Sequence changes in a minibinder designed against ImmR

The target is the HTH-type transcriptional regulator ImmR from Bacillota.

Target sequence: MLKDEIGQRLKRCRLKRKYSQEHIAAVLNCSQASYALYESGKRMIPIEKLIVLAKYYKVSTDYFLGIRLRNLE

Starting minibinder sequence: MEEEVLREVDRVLKNSPQSPYEAFGGLSEIVMKNKGLSEEVIDEIIRRFLASSKDLKYARRLSRVLRRDWARVKAEA

Backbone model:
């Protein structure tokens, strides 16, 4: 499911940078429990929070959504 | 050495005036890169971060995470 794929990619980005869940929850200004639900795929992350993380990690939102855009600019 | 770190901190704060999380991200990178920063230096970094922020409640939460990151990196060094 899309929530699961997004959650896995969120976790991958966080662990690659050795951030705790609280670190990201603080960035998003949400509870650590809410962030844990996004990461596990049990709750869909709101688009505004996904945009914040895309900017924070310096990646495209397409990465989190599993979209590959070939030859599009 | 510590003066160079604080100059980099000021640069990060100057370049990220609109968003506490963007400034926080730069400061977190500085803290994680410069292992062994003294408590006096991390206190000064946080003081400058809070002074630059328009959303103090949010910045205080971020500063607590920044201090935790500093403590973790110092313990691992």
């Amino acid at each position: 499911m899309l929530k699961d794929e997004i959650g896995q990619r969120l976790k991958r980005c966080r662990l690659k940078r050795k951030y705790s869940q609280e670190h990201i929850a603080a960035v998003l200004n949400c509870s650590q429990a809410s962030y844990a639900l996004y990461e596990s795929g049990k709750r869909m992350i709101p688009i505004e929070k996904l945009i914040v993380l895309a900017k924070y990690y310096k990646v495209s939102t397409d990465y989190f959504l599993g979209i590959r855009l070939r030859n599009l600019e | 050495m510590e003066e160079e770190v604080l100059r980099e901190v000021d640069r990060v704060l100057k370049n990220s005036p609109q968003s506490p999380y963007e400034a926080f991200g730069g400061l977190s990178e500085i803290v994680m890169k410069n292992k062994g920063l003294s408590e006096e230096v991390i206190d000064e970094i946080i003081r400058r971060f809070l002074a630059s922020s328009k959303d103090l409640k949010y910045a205080r939460r971020l500063s607590r995470v920044l201090r935790r990151d500093w403590a973790r990196v110092k313990a691992e060094a």

All structures and outcomes here are predicted rather than measured, and real binding may differ.

The R61M change, in binder helix 4, makes the modelled interaction much weaker than in the starting design, which serves as the parent sequence until a mutant improves on it. Binder Arg61 forms a salt bridge with target Glu22, rests against Ala26, and hydrogen-bonds to Asn29 and the backbone of Cys30. Methionine touches target Ala26 and Asn29 but has no charge or side-chain hydrogen-bond donor, which probably explains the loss.

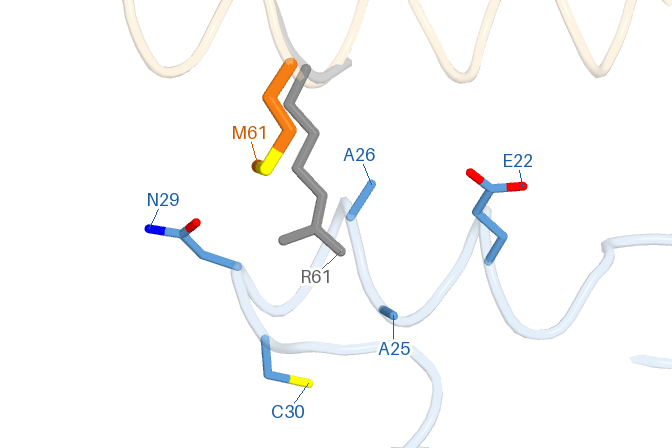
R61M beside target Glu22, Ala25, Ala26, Asn29 and Cys30, with the old side chain in gray, the new one in orange and target residues in blue. These views use one predicted model apiece and draw its polar contacts as dashes; the text goes by what most predictions agree on, which may be fewer bonds.

L62F, at the next position, scores far below the parent sequence. Leucine and phenylalanine both lie against target Ala26 and Val27, but the surrounding contacts rearrange. Binder Tyr58 trades its hydrogen bond to the target Val27 backbone for one to Asn29, while binder Tyr21 and Phe24 lose target Val52 and Tyr56, respectively. The ring may be too bulky for this site.

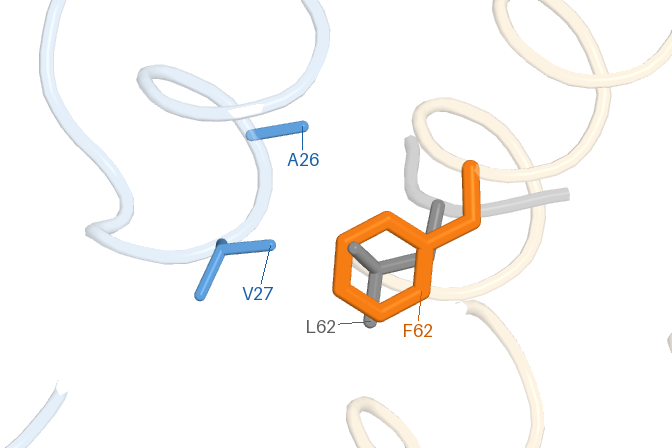
L62F with target Ala26 and Val27.

For R61N, predicted affinity is lower. Asparagine only grazes target Ala26 and makes none of arginine's bonds to Glu22, Asn29 or Cys30. A polar group alone seems insufficient without arginine's reach and charge.

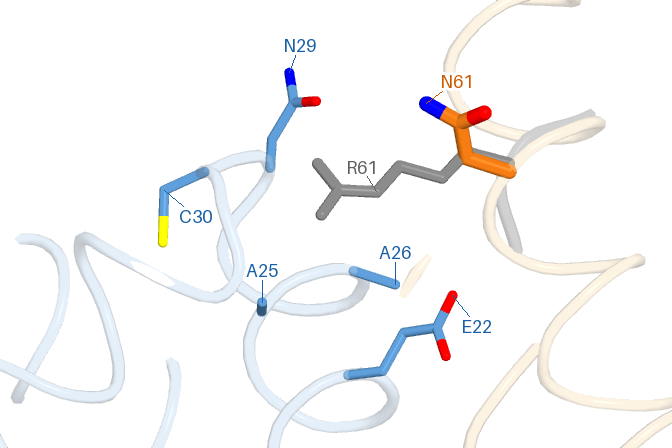
R61N with target Glu22, Ala25, Ala26, Asn29 and Cys30.

The L62D change is computed to be unfavorable. Where leucine covers target Ala26 and Val27, aspartate hardly reaches Ala26, and binder Tyr58 again loses its bond to the target backbone. A short, charged side chain is probably a poor partner for this nonpolar patch.

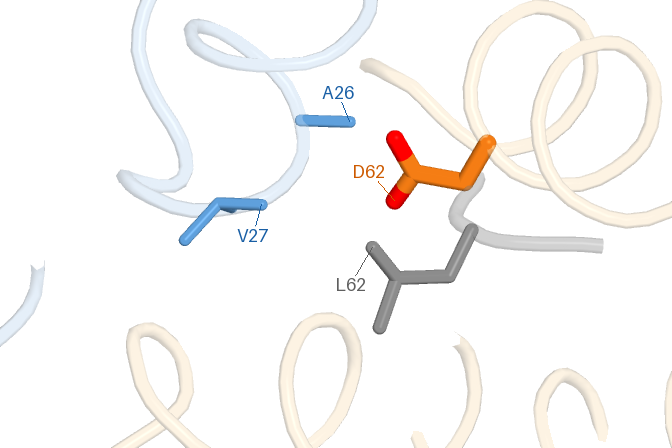
L62D beside target Ala26 and Val27.

R61W is predicted to be very damaging. Tryptophan spreads over target Ala25, Ala26, Asn29 and Cys30 without reproducing arginine's polar bonds, and binder Tyr58 and Leu62 no longer pack against target Val27. Together with methionine and asparagine, it suggests that neither added surface nor a short amide can replace those bonds.

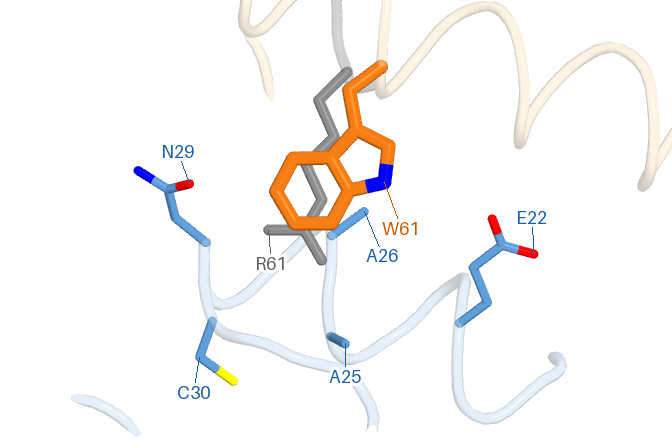
R61W among target Glu22, Ala25, Ala26, Asn29 and Cys30.

With R67K, also in helix 4, the modelled interaction gets stronger, and this mutant becomes the parent sequence. Neither arginine nor lysine contacts the target consistently. The gains appear in helix 2, where binder Ser28 now touches target Tyr19 and hydrogen-bonds to Tyr56, and binder Glu29 forms a salt bridge with target Lys58, although binder Tyr21 loses target Val27. The benefit appears indirect, and the contacts do not show how it arises.

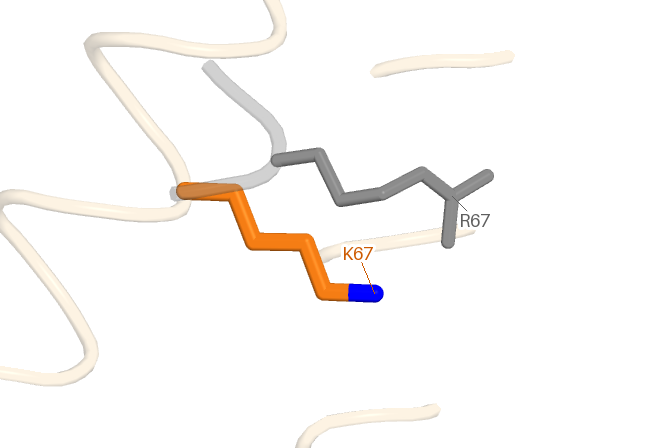
R67K, with no target residue near enough to be drawn.

The helix 4 mutant D69P scores far below the new parent sequence. Binder Asp69 sits against target Tyr19 and Ser20 and hydrogen-bonds to His23 and to both the side chain and backbone of Ser20. With proline, the binder cannot be placed reliably on the target. Loss of these bonds is a likely cause, and proline may also distort the helix.

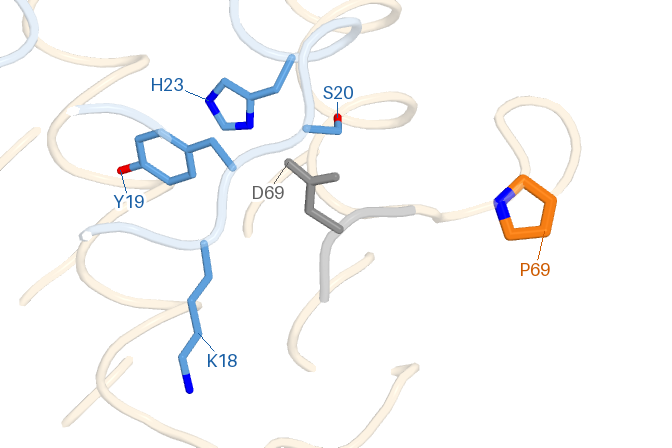
D69P laid onto the pose of the parent sequence, with target Lys18, Tyr19, Ser20 and His23.

Predicted affinity is much lower for E22D, in binder helix 2. Binder Glu22 only brushes target Lys55, and the shorter aspartate has no lasting contact. Binder Tyr21 regains target Val27, but the Ser28 and Glu29 contacts that arrived with R67K vanish. The local contact does not explain so large an effect, which may reflect a shift in the seating of helix 2.

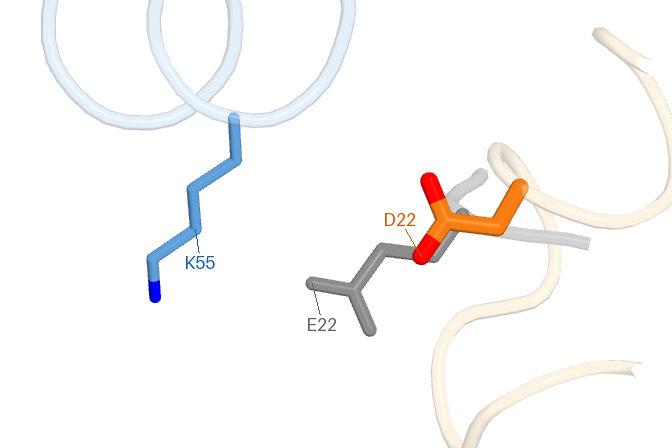
The binder change E22D near target Lys55.

V65T, in helix 4, weakens the modelled interaction. Valine lies against target Glu22, His23 and Ala26, whereas threonine keeps only the last two. Binder Ser28 also loses its contacts, and binder Met32 parts from target Lys18. Since threonine resembles valine in shape, the site seems to prefer a methyl group to a hydroxyl.

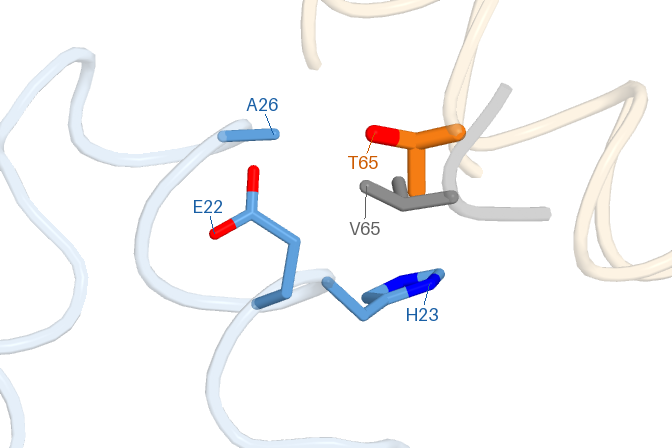
V65T with target Glu22, His23 and Ala26.

Y58E, in the same helix, is computed to be highly unfavorable. Binder Tyr58 packs against target Val27 and Asn29 and hydrogen-bonds to the Val27 backbone. The mutant yields no trustworthy model of the complex, so its contacts are unknown. Glutamate presumably replaces neither the ring nor the hydroxyl donor.

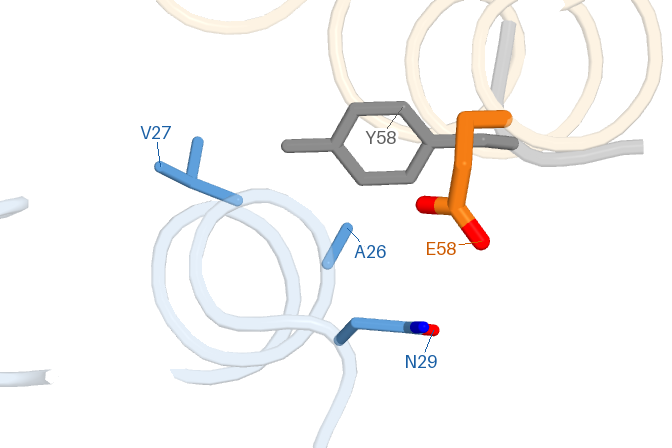
Y58E laid onto the pose of the parent sequence, with target Ala26, Val27 and Asn29.

The Y58L mutant scores far below the parent sequence. Its position on the target is also uncertain. Leucine is nonpolar but shorter than tyrosine and has no group to bond with the target Val27 backbone, so hydrophobicity alone appears inadequate here.

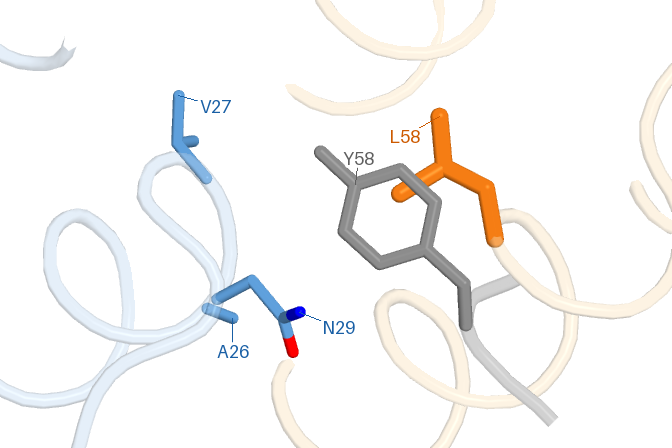
Y58L with target Ala26, Val27 and Asn29.

With E29N, in helix 2, the modelled interaction gets much weaker. Glutamate's salt bridge to target Lys58 disappears, and the neutral asparagine makes only a glancing contact with target Tyr19. Binder Ser28 loses target Tyr19 and Tyr56, and binder Met32 loses target Lys18. The charge pair may help hold this stretch of helix against the target.

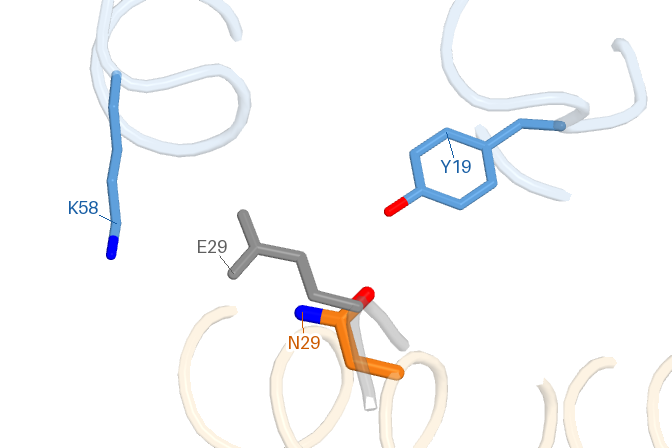
The binder change E29N with target Tyr19 and Lys58.

N15D, in helix 1, is predicted to be tolerated, scoring about level with the parent sequence, and is not carried forward. Neither residue has a stable target contact, which is consistent with the added charge mattering little.

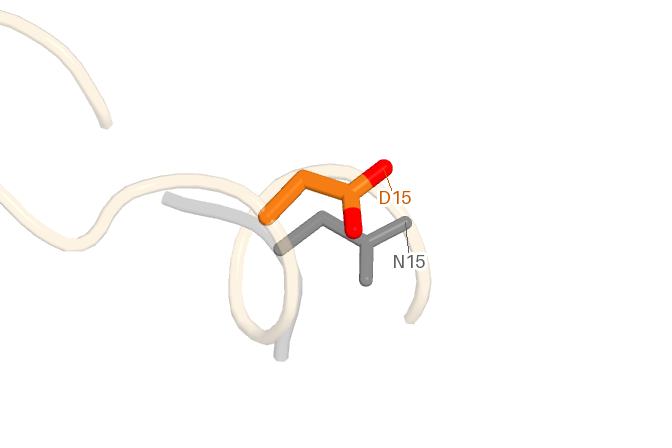
N15D, with no target residue close enough to show.

Y58F lowers predicted affinity. Removing the hydroxyl eliminates the hydrogen bond to the target Val27 backbone, and the remaining ring only skims Ala26, Val27 and Asn29. The penalty is smaller than with glutamate or leucine, suggesting that the ring and the hydroxyl each contribute.

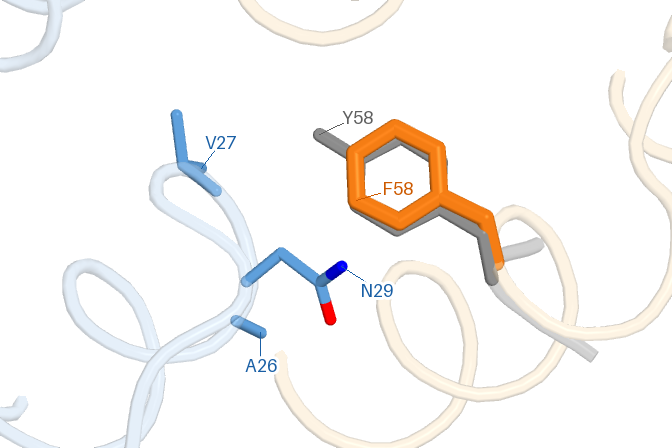
Y58F beside target Ala26, Val27 and Asn29.

The D69I change is predicted to be severely damaging. As with proline, no dependable arrangement of the complex emerges. Isoleucine fits a helix far better than proline does, so the shared result points to the loss of aspartate's hydrogen bonds with target Ser20 and His23.

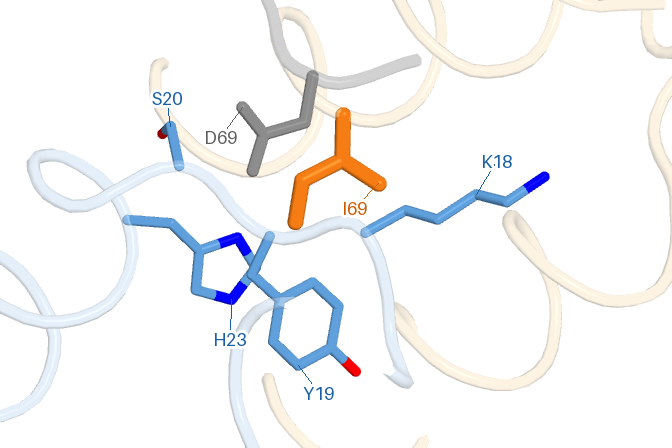
D69I laid onto the pose of the parent sequence, with target Lys18, Tyr19, Ser20 and His23.

R72A, further along helix 4, scores far below the parent sequence. Arginine hydrogen-bonds to the backbone of Lys18 in a target loop, whereas alanine makes no persistent contact. Binder Tyr21 and Arg61 gain contacts, but Ser28 and Glu29 lose theirs. The long donor side chain may anchor this end of the interface.

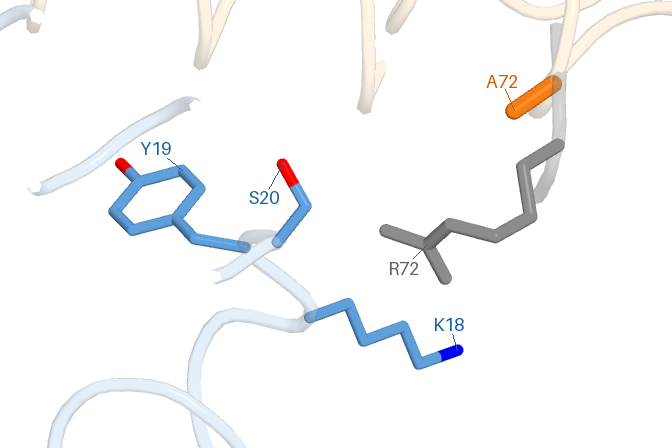
R72A with target Lys18, Tyr19 and Ser20.

For P20E, in helix 2, predicted affinity is higher, and the change joins R67K in the parent sequence. Neither proline nor glutamate touches the target steadily, so contacts do not explain the gain. An effect on the helix itself or on overall charge is possible.

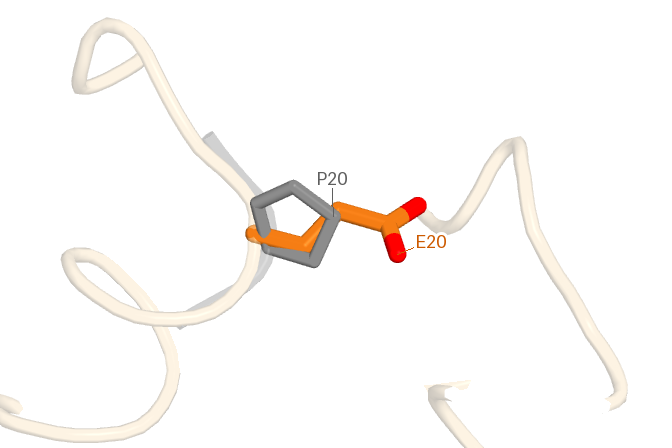
P20E, with no target residue near enough to be drawn.

L27F, also in helix 2, is computed to be unfavorable. Binder position 27 has no consistent target contact with either side chain, but binder Phe24 loses its packing against target Val27. The larger ring may disturb neighboring residues within the binder.

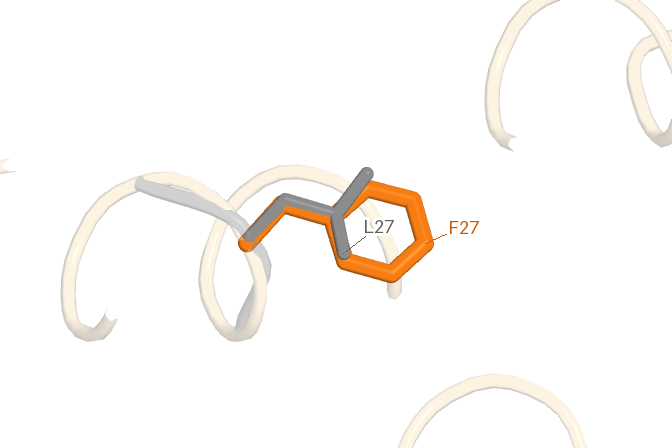
L27F, with no target residue close enough to show.

The best design overall is P20E+R67K, which scores far above the starting design and has a confidently predicted interface.

Final sequence: MEEEVLREVDRVLKNSPQSEYEAFGGLSEIVMKNKGLSEEVIDEIIRRFLASSKDLKYARRLSRVLKRDWARVKAEA

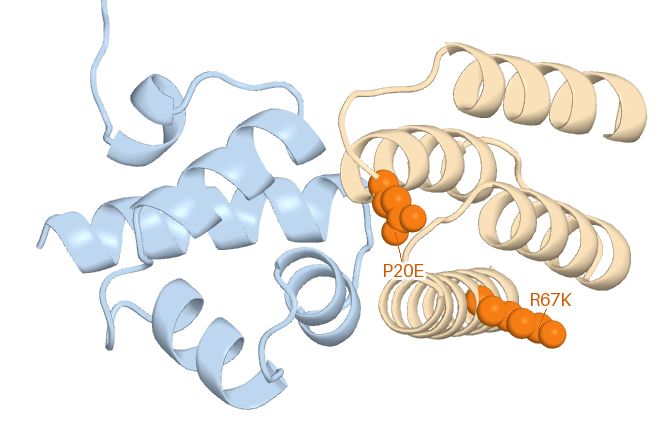
The whole final complex, with the target in pale blue, the binder in pale orange and the side chains changed by P20E+R67K as orange spheres.

Against this target, the predictions favor an interface carried by binder helices 2 and 4. In helix 4, they favor the moderately sized nonpolar Leu62 on target Ala26 and Val27, and Val65 on target Glu22, His23 and Ala26. Around these they favor specific hydrogen bonds: binder Tyr58 to the target Val27 backbone, binder Arg61 to target Asn29 and Cys30, binder Asp69 to target Ser20 and His23, and binder Arg72 to the target Lys18 backbone. In helix 2, they favor an acidic Glu29 opposite target Lys58. The final model also includes packing by binder Tyr21, Phe24, Met32 and Val73, a hydrogen bond from binder Ser28 to target Tyr56, and a salt bridge from binder Arg68 to target Glu22, although no mutant tests these positions.

The predictions disfavor removing the polar groups at binder positions 58, 61, 69 and 72, neutralizing position 29, adding bulk or charge at 62, and adding a hydroxyl at 65. Where the binder makes little or no direct contact, they still prefer Glu20, Glu22, Leu27 and Lys67 to the alternatives tried, so even conservative changes outside the contact surface should not be assumed neutral.